# Greasy Centre, Charged Rim: Fitting a Nanobody to an Actinomycete Protein

The target is UPF0225 protein GA0070604_3322, from Actinomycetes. The site poses a mixed chemical problem. Its middle is greasy and aromatic, with Phe51, Phe54, Trp83, Phe105 and Leu118 of the target close together. Around that lie acidic residues, Glu111, Glu119, Glu120 and Asp139, and a loop running from Pro72 to Leu81 that offers backbone as well as side chains. A binder has to bury nonpolar surface in the middle while satisfying charge and hydrogen bonds at the edge.

The binder is a nanobody, a single antibody domain whose loops CDR1, CDR2 and CDR3 usually do the binding. Here CDR2 is modelled across the greasy centre. Every structure and every ranking below comes from computation; no binding has been measured.

Residues are numbered sequentially along each chain shown, not by an antibody scheme.

Target sequence: MARRGAGRGAAEGASGACPCGTGRPYPDCCGPIHRGVSTAATAEALMRSRFSAFAVGDVDHLLRSWHSSTRPATLRLDPGLRWLRLEVLGSDRGGLFDTAGTVRFRAHYREAGRPGTLEEHSRFVREDGHWTYLDAVPDRP

Starting design: QVQLQESGGGLVQPGGSLRLSCAASGSISRFLSLGWYRQPPGKQREWVATINRFGILIYADSVKGRFAISRDNAKNTVYLQMNDLKPEDTAVYYCNARRGTTESWGQGTQVTVSS

A model of the two together, with the target as the first chain:
Amino acid sequence: MARRGAGRGAAEGASGACPCGTGRPYPDCCGPIHRGVSTAATAEALMRSRFSAFAVGDVDHLLRSWHSSTRPATLRLDPGLRWLRLEVLGSDRGGLFDTAGTVRFRAHYREAGRPGTLEEHSRFVREDGHWTYLDAVPDRP
Amino acid sequence: QVQLQESGGGLVQPGGSLRLSCAASGSISRFLSLGWYRQPPGKQREWVATINRFGILIYADSVKGRFAISRDNAKNTVYLQMNDLKPEDTAVYYCNARRGTTESWGQGTQVTVSS
């Protein structure tokens, strides 16, 4: 497969596979969603698209896919974190006909040259017909 | 419960720089958000900057472009680099960590910007 010369940075296309973990190439997976050509049909698809946005640095997609009640006015991504891949561990609701759902996942990253993982249980709701990220399900104390 | 301890405050001239550190007694990677707040003399505590678990950085308008929040998960430490300091930045600076309904606050470190 030919290497793509993109203006999006070196992390994009490093293996040819989309960072979101589907095994499909980024241009055939999350790329169209980031460009606004298609939308995520399920909460899981939205979660995958948001992880890929973290990995490729697409701040605009992160803001567009954020529920209006929890969306920051602006944001920056920590250049010290490199997001590598996503494992979806499970979900509850969030399907084509649902208006809310959750997704549990494990995200793999590198920070200061060291590998790490982060697990979160994220809430998603529809706003104006589109899936949006709401917030994390709170951990118990 | 995690304990937070700030350091790096002091007296500095306008235009100067300081770097605050916040050491945590446990892993910071599990907190939903880590941040800095400040309380100017005679005023209510106000938010300054936040970094969340995913490395999203958010700043108050008054410090945007001058302050930089960062973290080191391996050292369980959060930093606030403060550049181009102004007299109105004078305050006690507090480190904050949130997980679920639990919040933790440091004791505070004084920053004084005075000619």

Each mutant is built on the working design, meaning the best-ranked version so far.

## G55S

Q: Gly55 sits in the binder's CDR2 and has no side chain. What happens when serine, small and polar, takes its place?

A: The mutant is a far poorer predicted binder, so the working design keeps Gly55. There, the backbone of Gly55 hydrogen-bonds to the backbone of the target's Asp78. With Ser55 the model finds no placement it can trust, so the new contacts can't be read. A likely reason is size: even a small side chain may crowd this close backbone pairing.

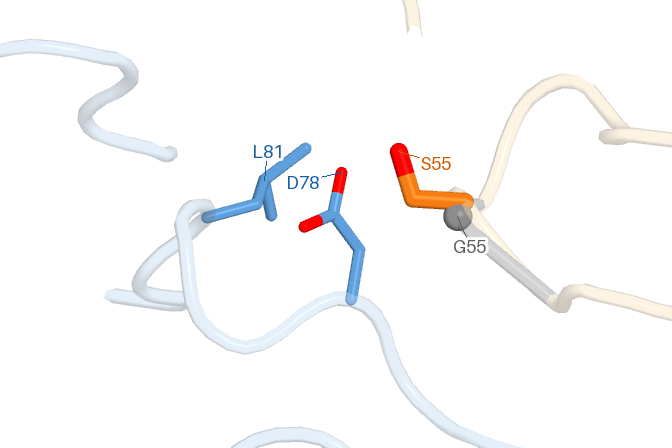
Close-up of G55S, with the old side chain in gray, the new one in orange, and the target's Asp78 and Leu81 in blue. Throughout, dashed lines are the polar contacts of just the one model drawn; the text follows the consensus of the predictions, so the two can differ.

## L57N

Q: Leu57, also in CDR2, is nonpolar. Can polar asparagine replace it?

A: This mutant ranks far worse, and Leu57 stays. In the working design Leu57 pairs backbone to backbone with the target's Arg76, while its side chain rests against Arg76 and Asp78. The model settles on no reliable position for Asn57. Asparagine also has a backbone to offer, so the loss probably lies in giving up a nonpolar side chain.

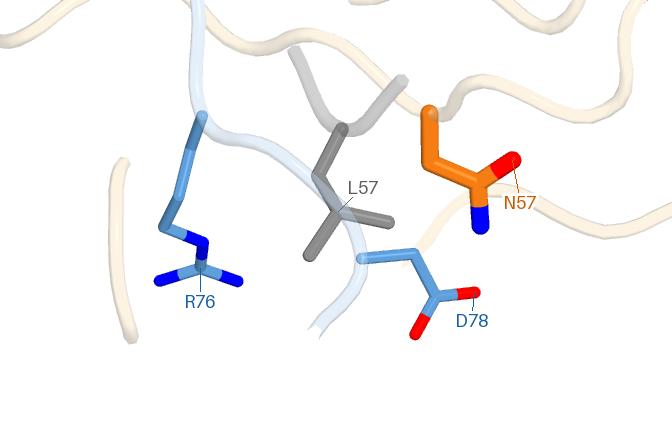
Close-up of L57N with the target's Arg76 and Asp78.

## L57Y

Q: What if position 57 becomes tyrosine, which is much larger and aromatic?

A: Again the mutant is a far poorer predicted binder, and the working design is unchanged. The leucine's backbone pairing with target Arg76 and its packing on Arg76 and Asp78 give way to a pose too uncertain to interpret. Tyrosine's bulk is the plausible problem.

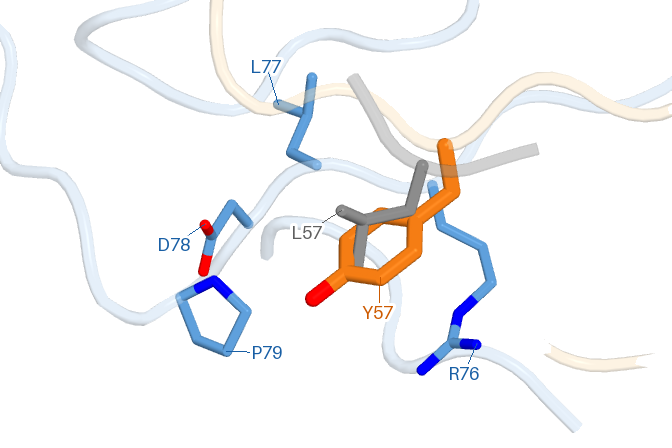
Close-up of L57Y with the target's Arg76, Leu77, Asp78 and Pro79.

## I56A

Q: Ile56 lies between those two CDR2 positions. What does trimming it to alanine do?

A: The mutant ranks far worse, so Ile56 remains. Its side chain fills space against the target's Phe54, Trp66 and Leu75, a wholly nonpolar group. Ala56 comes without a dependable pose. Alanine is nonpolar too, but much smaller, and it probably leaves too little surface to bury.

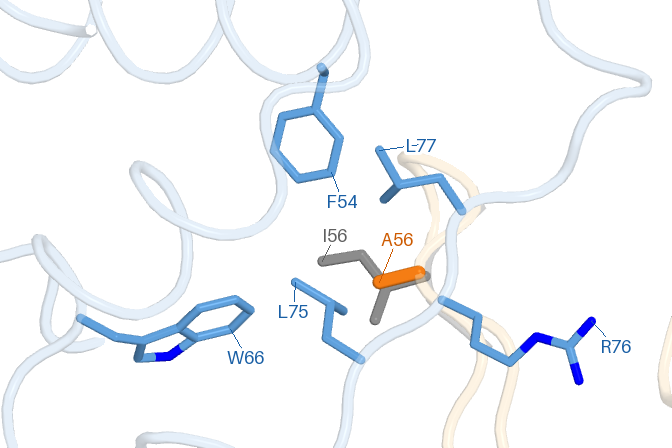
Close-up of I56A with the target's Phe54, Trp66, Leu75, Arg76 and Leu77.

## L57I

Q: Isoleucine has the same atoms as leucine, branched at a different point. Is it an acceptable replacement at position 57?

A: It is a poorer predicted binder, though the drop is smaller than with asparagine or tyrosine. The working design keeps Leu57 and its contacts with the target's Arg76 and Asp78. No firm placement emerges for Ile57. Since greasiness and size are preserved here, the shape of the side chain seems to matter as well.

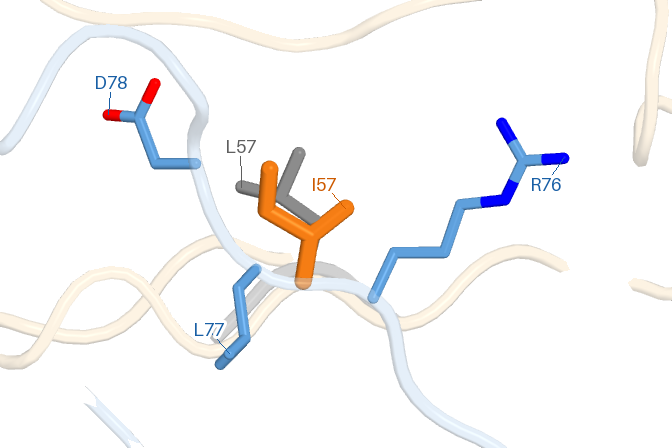
Close-up of L57I with the target's Arg76, Leu77 and Asp78.

## F54L

Q: Phe54 of the binder, in CDR2, is aromatic. How does leucine, nonpolar but smaller and without a ring, compare?

A: The two rank about the same, and the working design keeps Phe54. Phe54 packs against the target's own Phe54 and its Trp83, Phe105, Leu118 and Glu120. Leu54 holds on to Phe54, Trp83 and Leu118 but loses Phe105 and Glu120. Elsewhere, the binder's Lys64 gains a hydrogen bond to the target's Thr74, which may help offset the smaller contact.

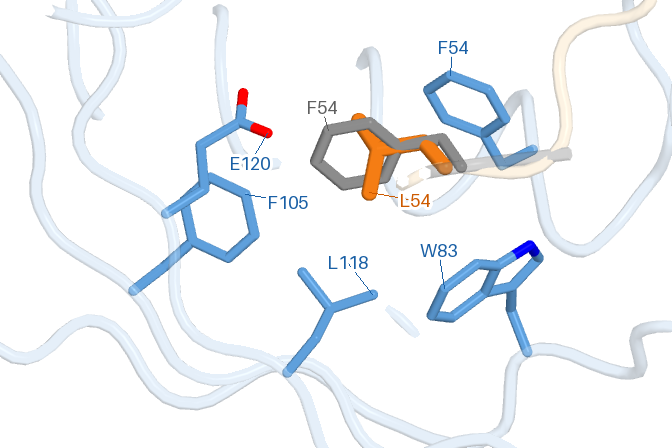
Close-up of F54L with the target's Phe54, Trp83, Phe105, Leu118 and Glu120.

## I51F

Q: Ile51 sits near the start of CDR2. Does a larger, aromatic phenylalanine do more there?

A: No, this mutant ranks far worse, and Ile51 stays. Ile51 only grazes the target's Asp78, so there is little direct contact to lose, and Phe51 has no pose worth reading. The contacts don't explain so large a drop. One possibility is that the added bulk disturbs the binder's own loop.

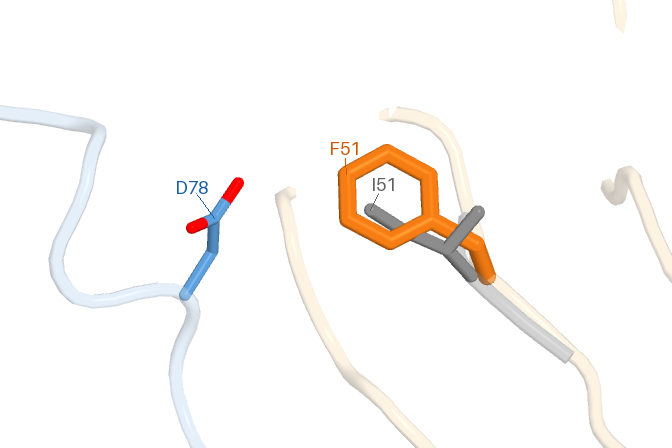
Close-up of I51F with the target's Asp78.

## F54Y

Q: Tyrosine is phenylalanine plus a hydroxyl group. How does the binder fare with it at position 54?

A: It is a poorer predicted binder, and Phe54 is kept. The original ring lies among the target's Phe54, Trp83, Phe105, Leu118 and Glu120; for Tyr54 the model offers no position to rely on. The replacement keeps the aromatic ring and adds a polar group, so the likely cost is placing that hydroxyl in a mostly nonpolar setting.

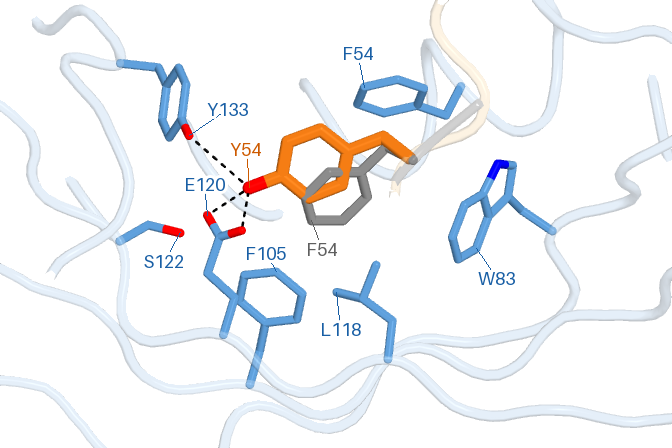
Close-up of F54Y with the target's Phe54, Trp83, Phe105, Leu118, Glu120, Ser122 and Tyr133.

## R99K

Q: Arg99 is in CDR3, away from the CDR2 cluster. Does another positive residue, lysine, change anything?

A: The mutant ranks level with the working design, which keeps Arg99. Arg99 makes only marginal contact with the target's Asp139, whereas Lys99 packs against it and forms a salt bridge. The pairing of opposite charges makes sense, yet it brings no predicted gain. A salt bridge at an exposed edge may add little.

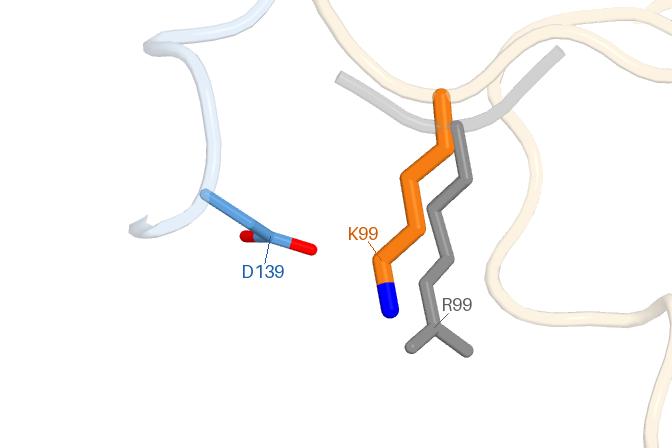
Close-up of R99K with the target's Asp139.

## L57E

Q: The target's Arg76 is positive. Does a negative glutamate at binder position 57 exploit that?

A: The mutant is a far poorer predicted binder, so Leu57 stays once more. Leucine touches both Arg76 and Asp78 of the target, and no trustworthy pose shows glutamate pairing with the arginine. Asp78 is negative as well, so repulsion may cancel any attraction, and the nonpolar contact is given up.

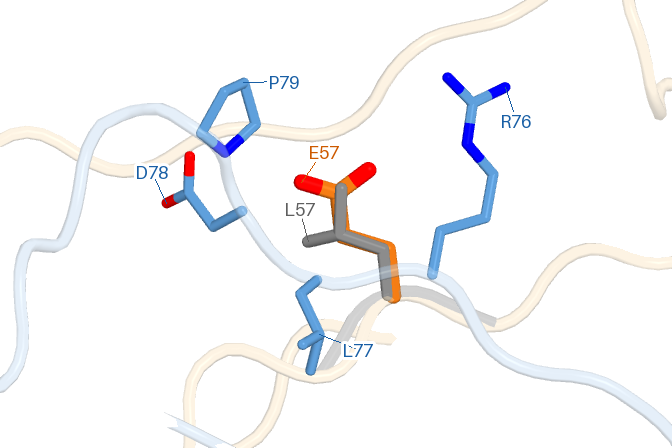
Close-up of L57E, laid onto the earlier design's pose, with the target's Arg76, Leu77, Asp78 and Pro79.

## R53V

Q: Arg53, in CDR2, is long and positive. What follows when uncharged valine replaces it?

A: The mutant ranks worse, and Arg53 is retained. Arg53 packs on the target's Leu118, uses its side chain to hydrogen-bond to the backbone of Glu119, and forms a salt bridge with Glu120. Val53 still packs on Leu118 and Glu120 but can do neither of the polar jobs. The binder's Arg71 also loses its salt bridge with target Glu111. Losing positive charge beside an acidic rim is the probable cost.

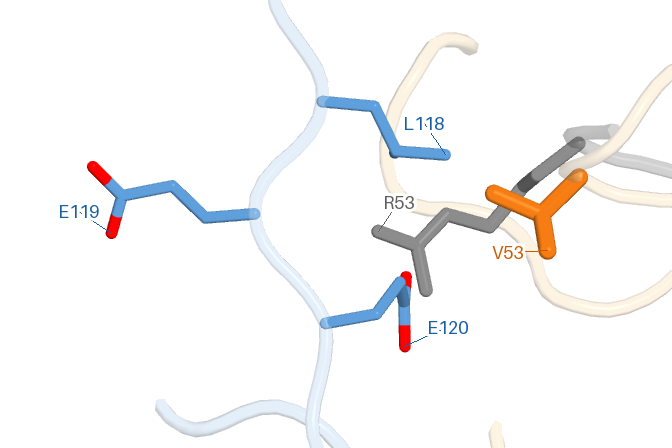
Close-up of R53V with the target's Leu118, Glu119 and Glu120.

## I56F

Q: Alanine makes position 56 smaller. What about going larger, with phenylalanine?

A: This mutant also ranks far worse, and Ile56 stays. Isoleucine fits against the target's Phe54, Trp66 and Leu75, while Phe56 gets no convincing placement. With the smaller and the larger nonpolar residue both falling well short, the space here appears to suit a side chain of intermediate size.

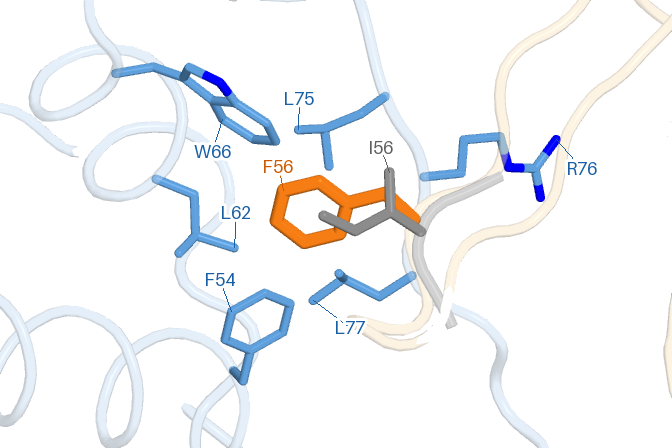
Close-up of I56F, laid onto the earlier design's pose, with the target's Phe54, Leu62, Trp66, Leu75, Arg76 and Leu77.

## R99H

Q: Back in CDR3, is histidine, shorter than arginine and with a ring, a useful replacement at position 99?

A: It makes no real difference to the ranking, and Arg99 remains. Before and after, the residue has only slight contact with the target's Asp139. An unchanged contact fits an unchanged result.

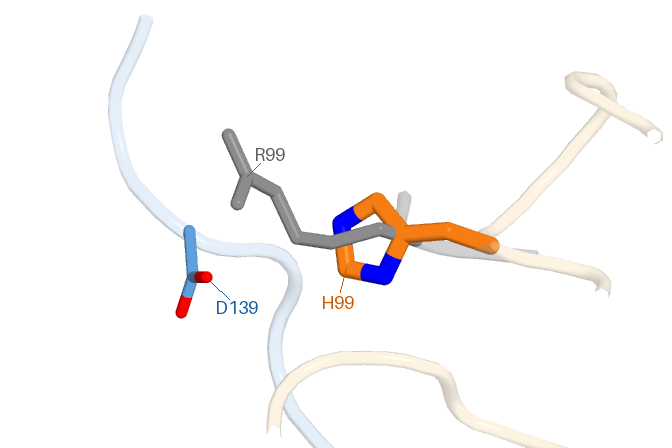
Close-up of R99H with the target's Asp139.

## F54M

Q: Methionine is nonpolar, like phenylalanine and leucine, but long, unbranched and flexible. How does it do at binder position 54?

A: The mutant is a far better predicted binder, and it becomes the working design. Met54 keeps the target's Phe54, Trp83, Phe105 and Leu118, adds Phe51, and lets go of Glu120. Its backbone also hydrogen-bonds to Trp83, and the binder's Leu32, in CDR1, now packs on the target's Pro138. A flexible nonpolar chain can probably follow this greasy surface more closely than leucine, which misses Phe51 and Phe105.

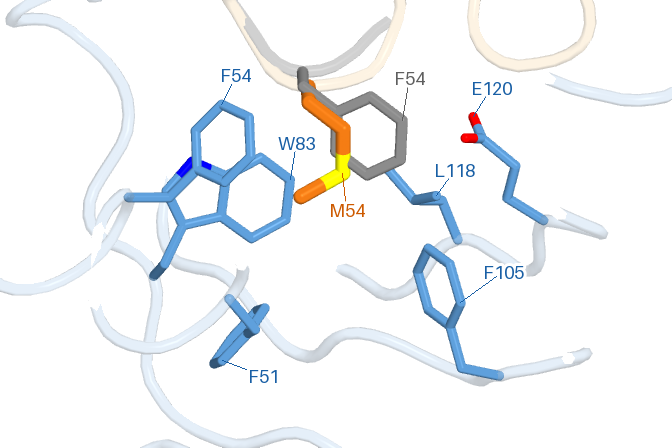
Close-up of F54M with the target's Phe51, Phe54, Trp83, Phe105, Leu118 and Glu120.

## Y59Q

Q: With Met54 in place, what does glutamine do for Tyr59, at the far end of CDR2?

A: The mutant ranks worse, so the working design keeps Tyr59. Neither residue has a lasting contact with the target, and the neighbouring Ile58 even gains packing on the target's Leu75. The contacts leave this result unexplained.

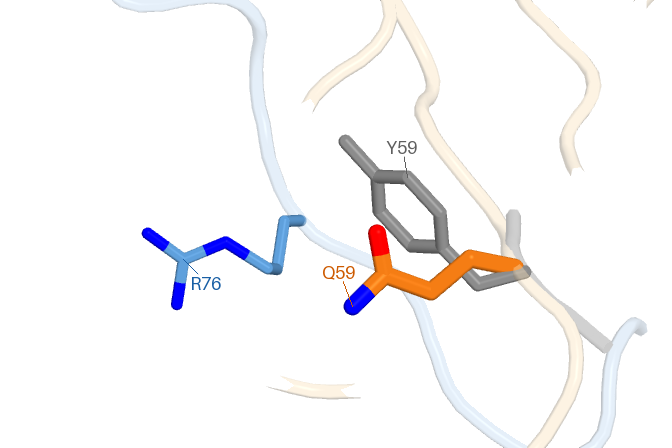
Close-up of Y59Q with the target's Arg76.

## R99N

Q: Still with Met54, what if Arg99 in CDR3 becomes asparagine, shorter and uncharged but polar?

A: The mutant is a better predicted binder and is carried forward as the working design. Arg99 has no stable contact in the Met54 version. Asn99 packs on the target's Pro138, and its side chain hydrogen-bonds to the backbone of Asp139. The binder's Arg53 also gains packing on Leu118, while Met54 loses its backbone hydrogen bond to Trp83. A compact polar side chain seems to suit this edge, where backbone is within reach.

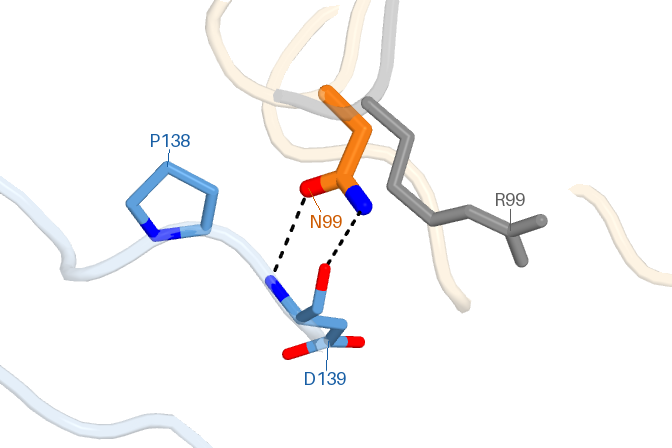
Close-up of R99N with the target's Pro138 and Asp139.

## R98K

Q: Next door, Arg98 can be exchanged for lysine, keeping the positive charge. Does the ranking move?

A: It stays about where it was, and Arg98 is kept. Neither side chain has a steady contact with the target, so a neutral result is unsurprising.

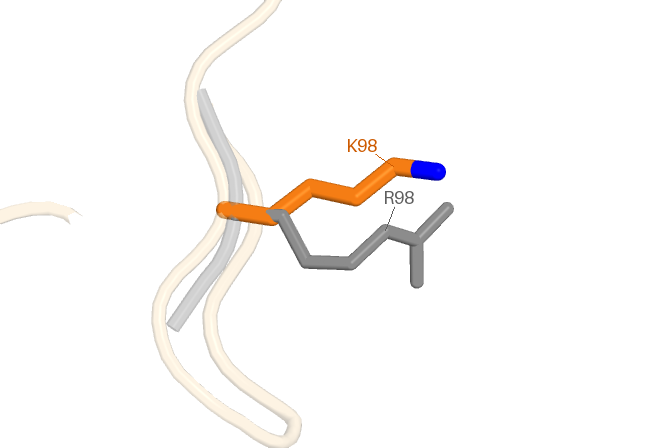
Close-up of R98K; no target residue is close enough to be drawn.

## T102R

Q: Does a long, positive arginine in place of Thr102, later in CDR3, find one of the target's acidic residues?

A: It does not, and the mutant ranks on a par with the working design, which keeps Thr102. No lasting contact appears before or after. Opposite charge on the target helps only if the side chain can reach it.

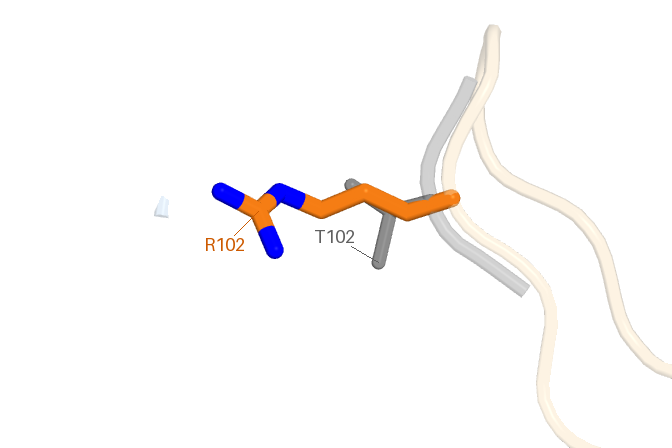
Close-up of T102R; no target residue is close enough to be drawn.

## The final design

The best-ranked design carries two replacements, F54M and R99N, and is a far better predicted binder than the starting design.

Final design: QVQLQESGGGLVQPGGSLRLSCAASGSISRFLSLGWYRQPPGKQREWVATINRMGILIYADSVKGRFAISRDNAKNTVYLQMNDLKPEDTAVYYCNARNGTTESWGQGTQVTVSS

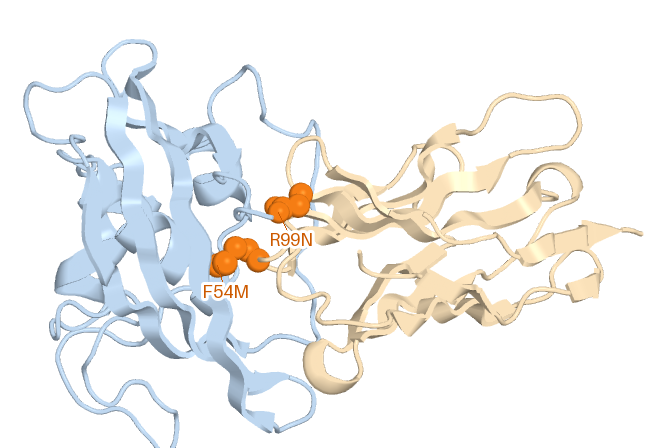
The whole final complex, with the target in pale blue, the binder in pale orange, and the side chains that differ from the start as orange spheres.

## What this target wants from a binder

The predictions favor a CDR2 that does most of the work. At position 54, facing the target's Phe51, Phe54, Trp83, Phe105 and Leu118, they favor a long, flexible nonpolar side chain. Methionine leads, phenylalanine and leucine rank about level behind it, and tyrosine, with its added hydroxyl, falls lower.

Position 56 calls for a mid-sized nonpolar residue against the target's Phe54, Trp66 and Leu75; isoleucine holds up where alanine and phenylalanine do not. Position 57 favors leucine in particular. Polar, charged and bulky replacements all rank far worse, and even isoleucine slips. Glycine is the safe choice at 55, where serine is the only alternative tried.

At the acidic rim, a positive residue at position 53 is favored. In the final model Arg53 hydrogen-bonds to the backbone of the target's Glu119 and forms its salt bridge with Asp139 rather than Glu120. In CDR3, asparagine at 99 looks best, though lysine and histidine were tried only alongside Phe54, so the comparison is not exact.

The things to avoid are extra bulk at positions 51 and 56, polar groups in the greasy centre, and charge added where it cannot reach the target. Tyr59 is also best left alone, although its contacts don't show why.